# Editing a minibinder against a PemK/MazF family toxin

The target is a PemK/MazF family toxin of a type II toxin-antitoxin system.

Target sequence: MFSDKRRGDIWWMVDTHRKPADTCLIRGDRPVIVVSSDSANQTGNTVTVVPMTSSPARLARGDGYCDNVLLLGYGEPSMALPRQVHGADRADLQQYLGHLTDADMRRLDAALQSALGL

Starting binder sequence: GDEFEEFLEAAKKDDDDDEPEPFDNEQELIIAYFSWLIVKEADEIRKYLKEINKGNNLFSDDEIDEKVNEIYRIMKNRFKALQEKLEELEN

Predicted complex (target, then binder):
Amino acid sequence: MFSDKRRGDIWWMVDTHRKPADTCLIRGDRPVIVVSSDSANQTGNTVTVVPMTSSPARLARGDGYCDNVLLLGYGEPSMALPRQVHGADRADLQQYLGHLTDADMRRLDAALQSALGL
Amino acid sequence: GDEFEEFLEAAKKDDDDDEPEPFDNEQELIIAYFSWLIVKEADEIRKYLKEINKGNNLFSDDEIDEKVNEIYRIMKNRFKALQEKLEELEN
């Protein structure tokens, strides 16, 4: 998994967009999971991503809370936040960190379907 | 100890800004702390299984993931059952 962003890749994303200080949206540089299709990832300047957090409070809430997906063994324990799926400039994904297993990707797919009403 | 205090500070500070439901009282914070410890233990189990498998190639990454997710769910369910039993004894 090299220069092309592929579905299931985990990348360090630099957060270049300003958000209001009182936003409810997750902010800051962080790992993200590419969830846009491989064909979409090859043909444009953007990708669609799900952010991850290592927040102890989110981890304590547990897998499934708010559609969140617990991800273990990719470094520190982390939670994917599918309800905050968003577009990103592919240039902001600056460091490849890994790739989800198929099992974890299936769990994230189910959580995205739930979060998006599909 | 110091891990619990670190958890409390991180849980109060949580700078991700989208925590929809804050912990309501000290008892909920203590329960959350143990829930967080369960996550850390499950992560260590996954790392351990991956390390053992590395020299032996006995399981796929998917098989390890499925087992660890099941172990996490079992630990969480048993912790919840203990919480419910303790509440019954207080009555």

All structures and binding outcomes described here are computed predictions, not measurements.

## Design 1: valine in place of Tyr72

Tyr72, on the binder's third helix, lies against target Asp63 and Leu70 and hydrogen-bonds to the Asp63 backbone. With valine here, the model expects binding to fall below that of the reference, meaning the best design so far, at this point the starting binder.

Valine only grazes Leu70 and appears too short to reach Asp63. Tyrosine stays.

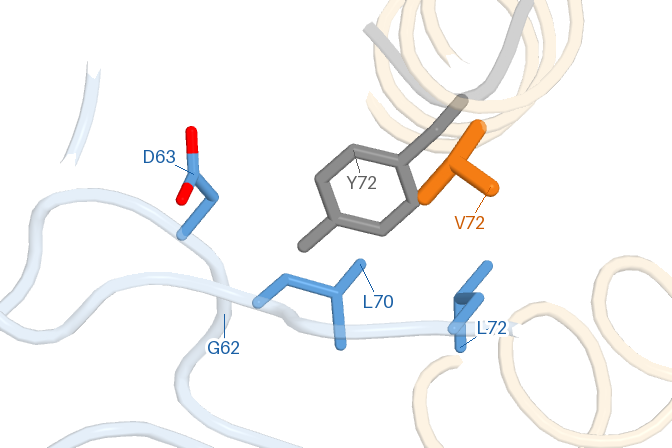
Valine (orange) in place of binder Tyr72 (gray), with target Gly62, Asp63, Leu70 and Leu72 in blue. These views use one predicted model apiece and draw its polar contacts as dashes; the text goes by what most predictions agree on, which may be fewer bonds.

## Design 2: tryptophan in place of Arg46

Arg46, on the binder's second helix, touches target Leu72 and Gly73 and hydrogen-bonds to the Leu72 backbone. For the tryptophan variant, predicted affinity holds steady.

The indole touches the same residues without the hydrogen bond, and the binder shifts on the target. Gains and losses elsewhere may cancel. The edit is not kept.

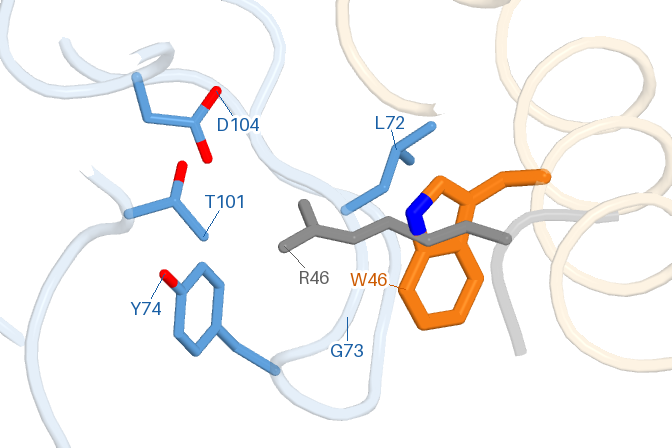
Tryptophan in place of Arg46, with target Leu72, Gly73 and Tyr74.

## Design 3: isoleucine in place of Val39

Val39, on the binder's second helix, sits against a hydrophobic patch formed by target Leu59, Leu70 and Pro77. Introduced here, isoleucine compromises the computed affinity.

It meets the same residues, while binder Trp36 loses contact with target Ala60. The extra carbon may crowd a site that valine already fills. Valine stays.

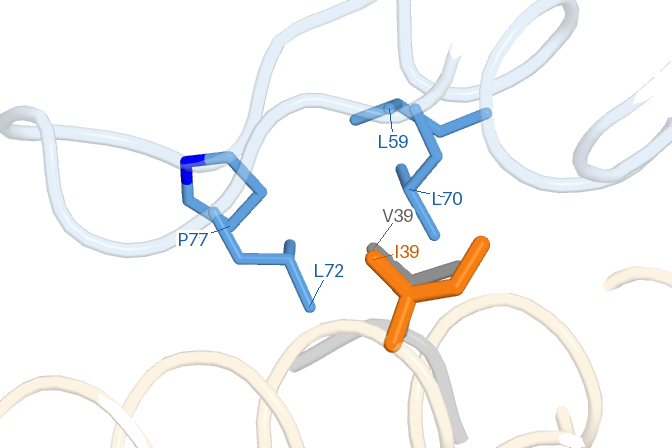
Isoleucine in place of Val39, with target Leu59, Leu70 and Pro77.

## Design 4: asparagine in place of Arg46

The reference still has Arg46 lying along target Leu72 and Gly73, bonded to the Leu72 backbone. For the binder carrying asparagine, modelled association is favored over the reference.

Asparagine retains only the packing against Leu72, so the contacts do not explain the gain. Loss of charge alone seems insufficient, since tryptophan also removes it; smaller size may matter. This design becomes the reference.

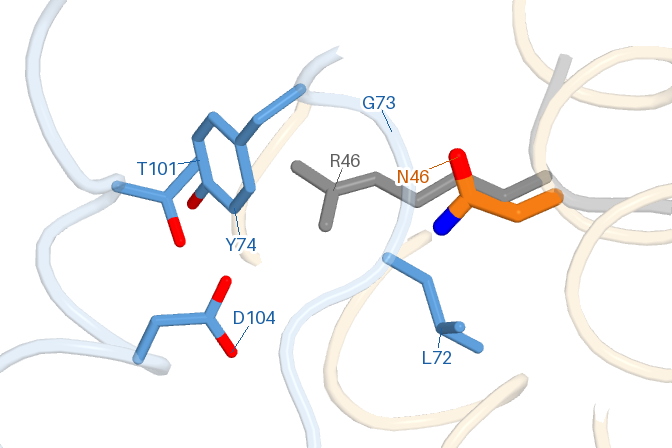
Asparagine in place of Arg46, with target Leu72, Gly73 and Tyr74.

## Design 5: histidine in place of Asn69

Asn69, on the binder's third helix, rests against target Arg107. With histidine here, the model expects binding to rise.

Histidine keeps that contact and adds hydrogen bonds to Arg107 and the backbone of target Leu70. Its ring can donate and accept at once, which probably suits a site between a backbone carbonyl and an arginine. The edit is carried forward.

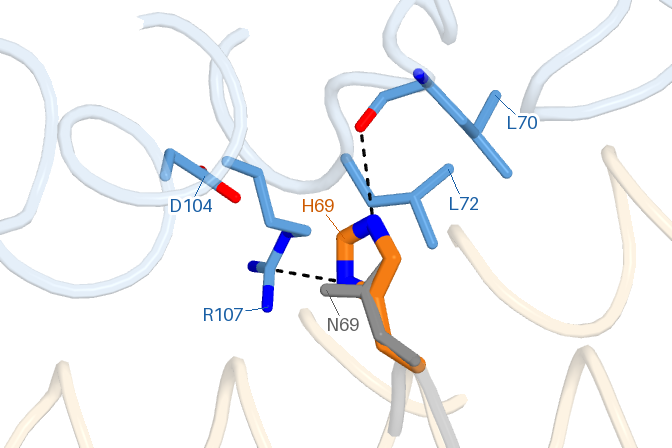
Histidine in place of Asn69, with target Leu70, Leu72 and Arg107.

## Design 6: histidine in place of Asp43

Asp43, on the binder's second helix, touches target Leu72 and Pro77 and hydrogen-bonds to the Gly73 backbone. For the histidine variant, predicted affinity is essentially unchanged.

The ring covers more of this target loop and adds a bond to the Gly75 backbone, but binder Lys47 loses its own bond there, perhaps an even exchange. Aspartate stays.

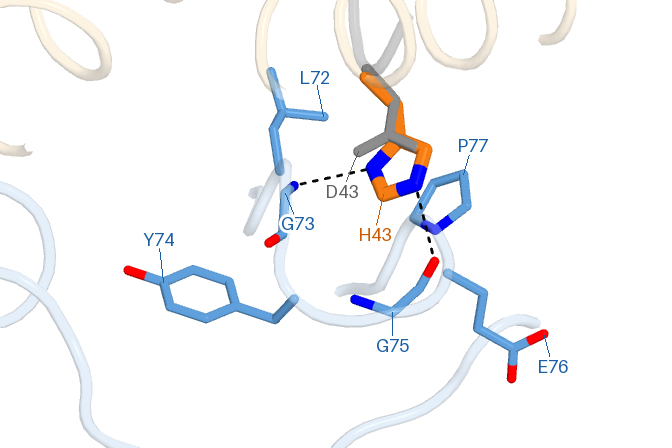
Histidine in place of Asp43, with target residues Leu72 through Pro77.

## Design 7: tyrosine in place of Ser35

Ser35, on the binder's second helix, contacts target Ala60. Introduced here, tyrosine conserves the computed affinity.

The much larger side chain still meets only Ala60, suggesting spare room but little further surface to use. Serine stays.

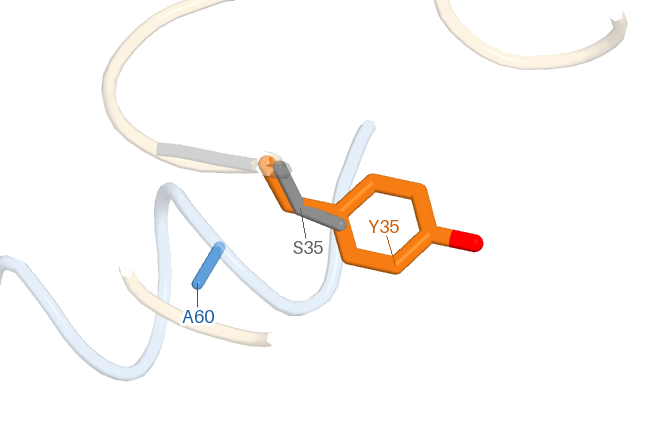
Tyrosine in place of Ser35, with target Ala60.

## Design 8: methionine in place of Glu19

Glu19, in the binder's acidic loop, only brushes target Arg58, Tyr65 and Cys66. For the binder carrying methionine, modelled association is on par with the reference.

Methionine settles against target Arg58, Arg61 and Tyr65. The closer packing may merely compensate for losing a negative charge near the arginines. The edit is set aside.

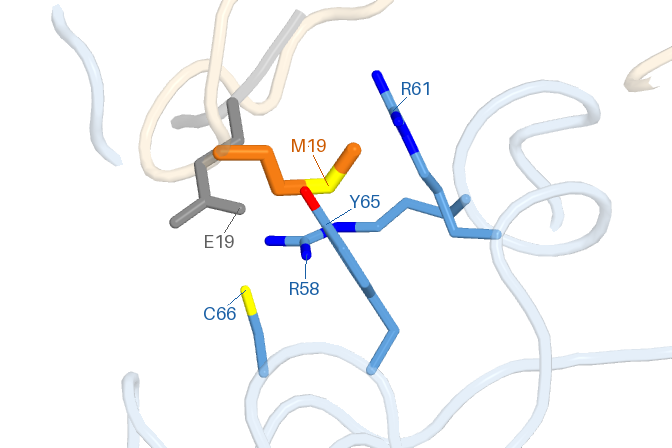
Methionine in place of Glu19, with target Arg58, Arg61 and Tyr65.

## Design 9: tryptophan in place of Val39

In the current reference, binder Val39 touches target Leu59 and Pro77. With tryptophan here, the model expects binding to fall sharply.

The indole also reaches target Leu70, but the binder is displaced: its Ser35 leaves target Ala60, and its Asp18 loses a salt bridge to target Arg58. As with isoleucine, the likely cause is too much bulk. Valine stays.

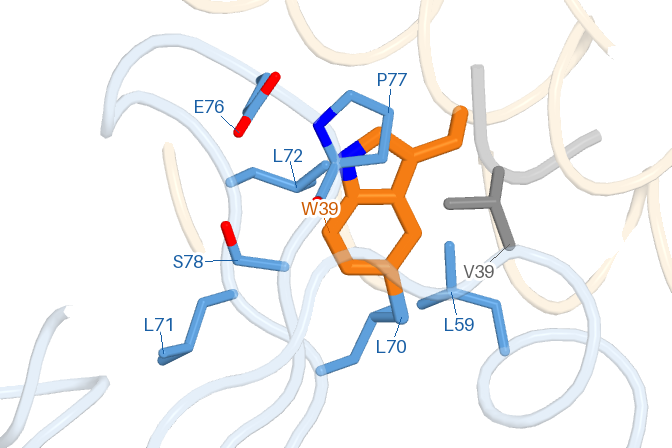
Tryptophan in place of Val39, with target Leu59, Leu70 and Pro77.

## Design 10: tyrosine in place of Asp65

Asp65, on the binder's third helix, hydrogen-bonds to target Thr101 but lies near the like charge of target Asp104. For the tyrosine variant, predicted affinity holds steady.

Tyrosine leans on target Ala103 and Arg107 and gives up the Thr101 bond. That loss may offset the relief of charge repulsion. The reference is unchanged.

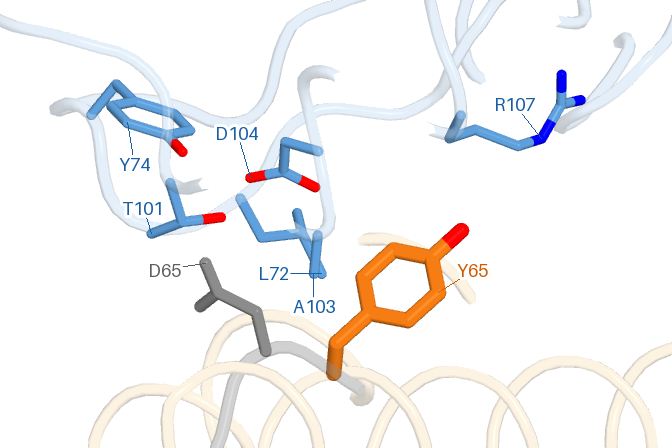
Tyrosine in place of Asp65, with target Thr101, Ala103, Asp104 and Arg107.

## Design 11: tyrosine in place of Lys50

Lys50, on the binder's second helix, makes glancing contact with target Leu72. Introduced here, tyrosine leaves the computed affinity about the same.

It only skims target Thr101, so neither side chain seems to contribute much in this setting. Lysine stays.

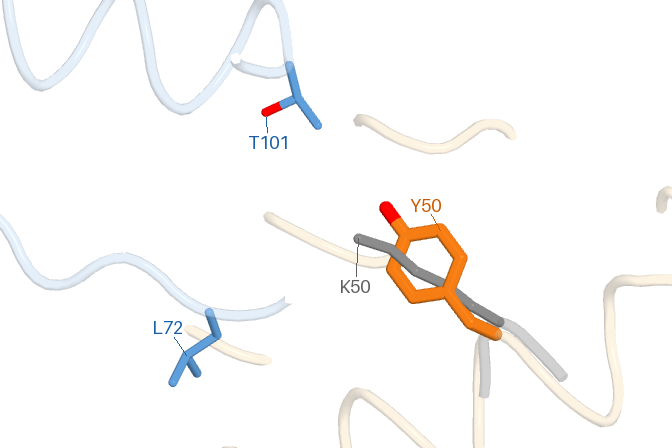
Tyrosine in place of Lys50, with target Leu72 and Thr101.

## Design 12: tyrosine in place of Phe23

Phe23, in the binder's loop, rests on target Ala57. For the binder carrying tyrosine, modelled association is comparable to the reference.

Tyrosine adds a hydrogen bond to the Ala57 backbone and contact with target Arg61. The bond may only repay the cost of stripping water from the hydroxyl. Phenylalanine stays.

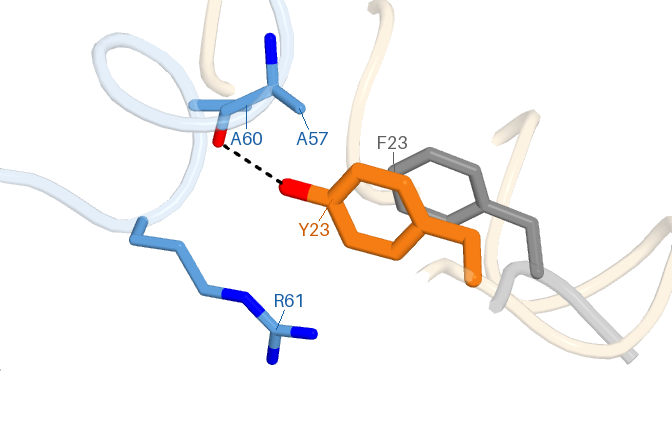
Tyrosine in place of Phe23, with target Ala57, Ala60 and Arg61.

## Design 13: leucine in place of Ala11

Ala11, on the binder's first helix, has no consistent contact with the target. With leucine here, the model expects binding to rise.

Leucine reaches Pro56 and Ala57 at the start of a target helix, and binder Asp14 gains a hydrogen bond to the Ala57 backbone. The longer nonpolar side chain probably fills a gap that alanine leaves open. This design becomes the reference.

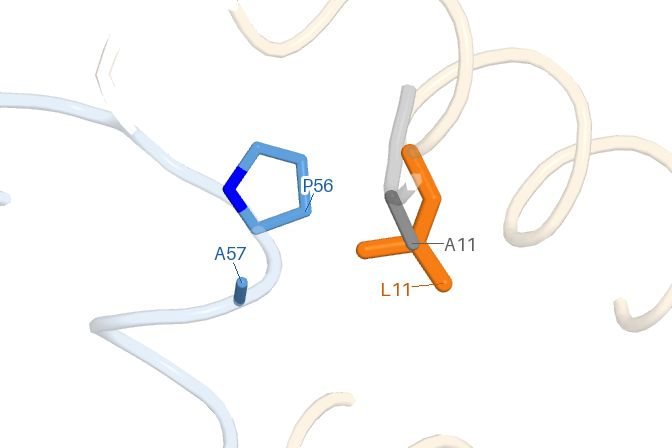
Leucine in place of Ala11, with target Pro56 and Ala57.

## Design 14: threonine in place of Asp65

Binder Asp65 remains bonded to target Thr101 and close to target Asp104. For the threonine variant, predicted affinity improves.

Threonine preserves the hydrogen bond and fits against target Ala103 and Asp104, while binder Lys50 gains a bond to the target's Gly73 backbone. Tyrosine also removes the charge, so threonine's advantage plausibly lies in doing so without giving up Thr101. The edit is carried forward.

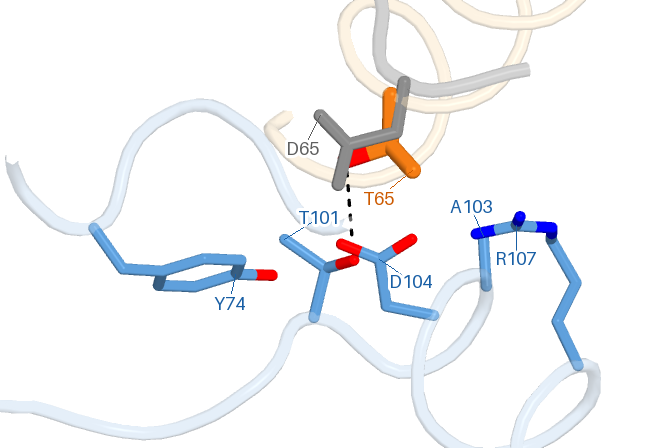
Threonine in place of Asp65, with target Thr101, Ala103 and Asp104.

## Design 15: aspartate in place of Glu66

Glu66, on the binder's third helix, touches target Ala103 and forms a salt bridge with target Arg106. Introduced here, aspartate conserves the computed affinity.

The shorter acid pairs with target Arg107 instead, apparently an equivalent partner. Glutamate stays.

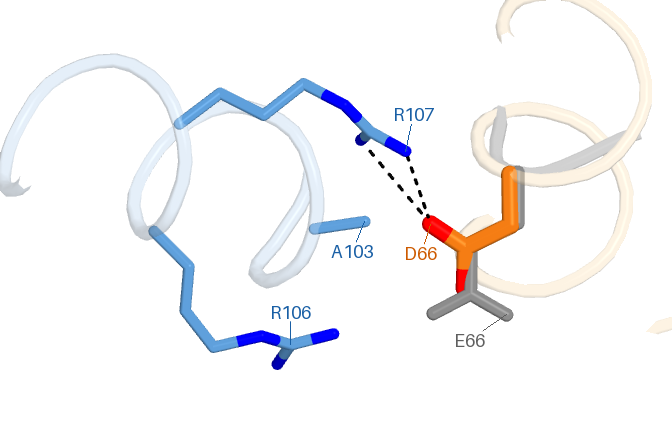
Aspartate in place of Glu66, with target Ala103, Arg106 and Arg107.

## Design 16: phenylalanine in place of Tyr33

Tyr33, on the binder's second helix, makes no lasting contact with the target. For the binder carrying phenylalanine, modelled association is on par with the reference.

Phenylalanine makes none either, so the hydroxyl seems unimportant to recognition. The edit is not kept.

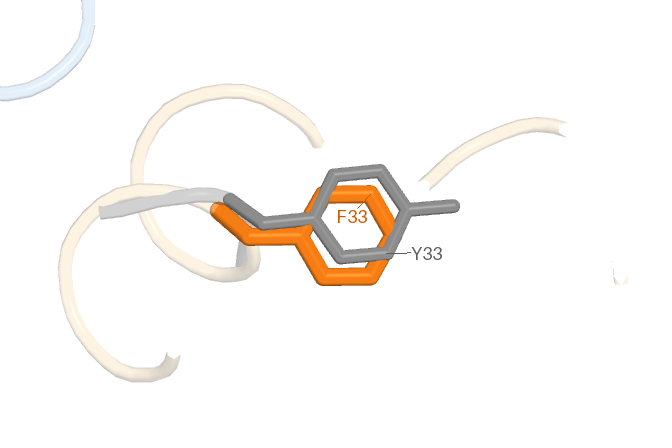
Phenylalanine in place of Tyr33, with no target residue near enough to show.

## Design 17: glutamate in place of Ile52

Ile52, also on the binder's second helix, has no regular partner on the target. With glutamate here, the model expects binding to hold.

The new charge likewise finds no partner and is probably too distant to matter. Isoleucine stays.

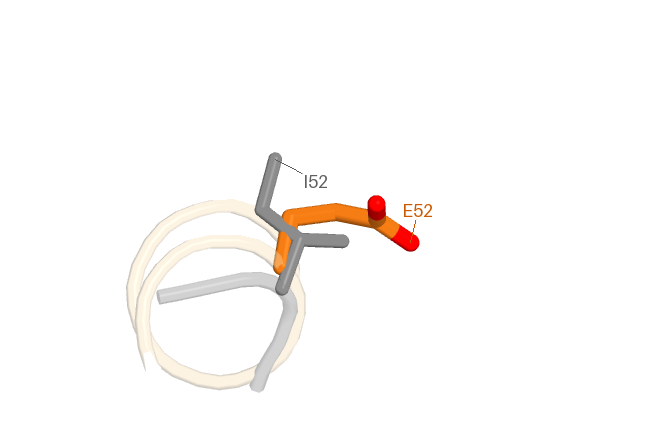
Glutamate in place of Ile52, with no target residue near enough to show.

## Design 18: serine in place of Glu21

Glu21, in the binder's loop, hydrogen-bonds through its backbone to target Arg61. For the serine variant, predicted affinity holds steady.

Serine has no persistent target contact, which suggests that the bond is dispensable. Glutamate stays.

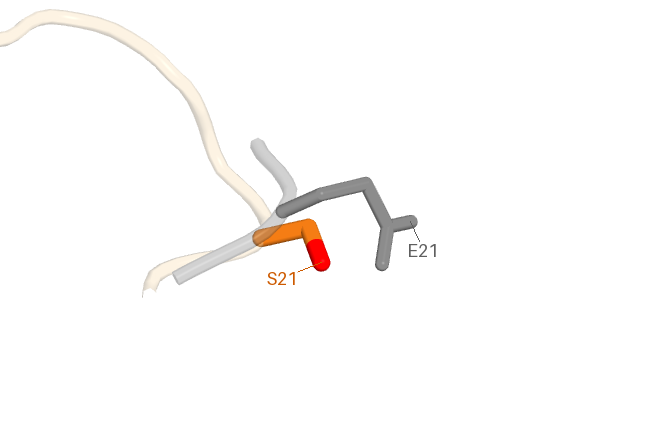
Serine in place of Glu21, with no target residue near enough to show.

## The resulting binder

The best design carries leucine in place of Ala11, asparagine in place of Arg46, threonine in place of Asp65 and histidine in place of Asn69. Its predicted binding is far better than that of the starting binder, and its interface is modelled with confidence.

Final sequence: GDEFEEFLEALKKDDDDDEPEPFDNEQELIIAYFSWLIVKEADEINKYLKEINKGNNLFSDDEITEKVHEIYRIMKNRFKALQEKLEELEN

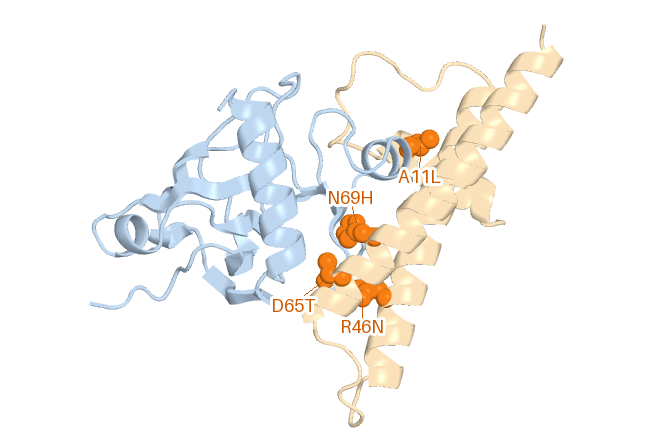
The final complex, with the target in pale blue, the binder in pale orange and the side chains that differ from the start as orange spheres.

## What this target wants from a binder

The predictions favor nonpolar side chains sized to their sites. Binder position 11 benefits from leucine, which reaches target Pro56 and Ala57, whereas position 39 prefers compact valine against target Leu59 and Pro77. At position 72, tyrosine spans target Asp63 and Leu70 as valine cannot.

At the polar sites, they favor uncharged side chains: threonine at binder position 65, bonded to target Thr101, and histidine at 69, linking target Arg107 to the Leu70 backbone. Asparagine is preferred at 46, although it has no regular target contact in the final complex and the reason remains unclear.

Other contacts come from positions never edited, whose importance is untested. Binder Phe7, Ala10 and Trp36 gather around target Pro56, binder Asp16 and Asp17 pair with target Arg30 and Arg61, and binder Asp14 and Asp62 hydrogen-bond to the backbone at the starts of target helices.

The predictions argue against extra bulk at binder position 39, a short side chain at 72 and, probably, a negative charge at 65 beside target Asp104. They give no reward for editing remote positions such as 33 and 52, nor for the added contacts at 19, 23 and 43: touching more of the target does not by itself improve predicted binding.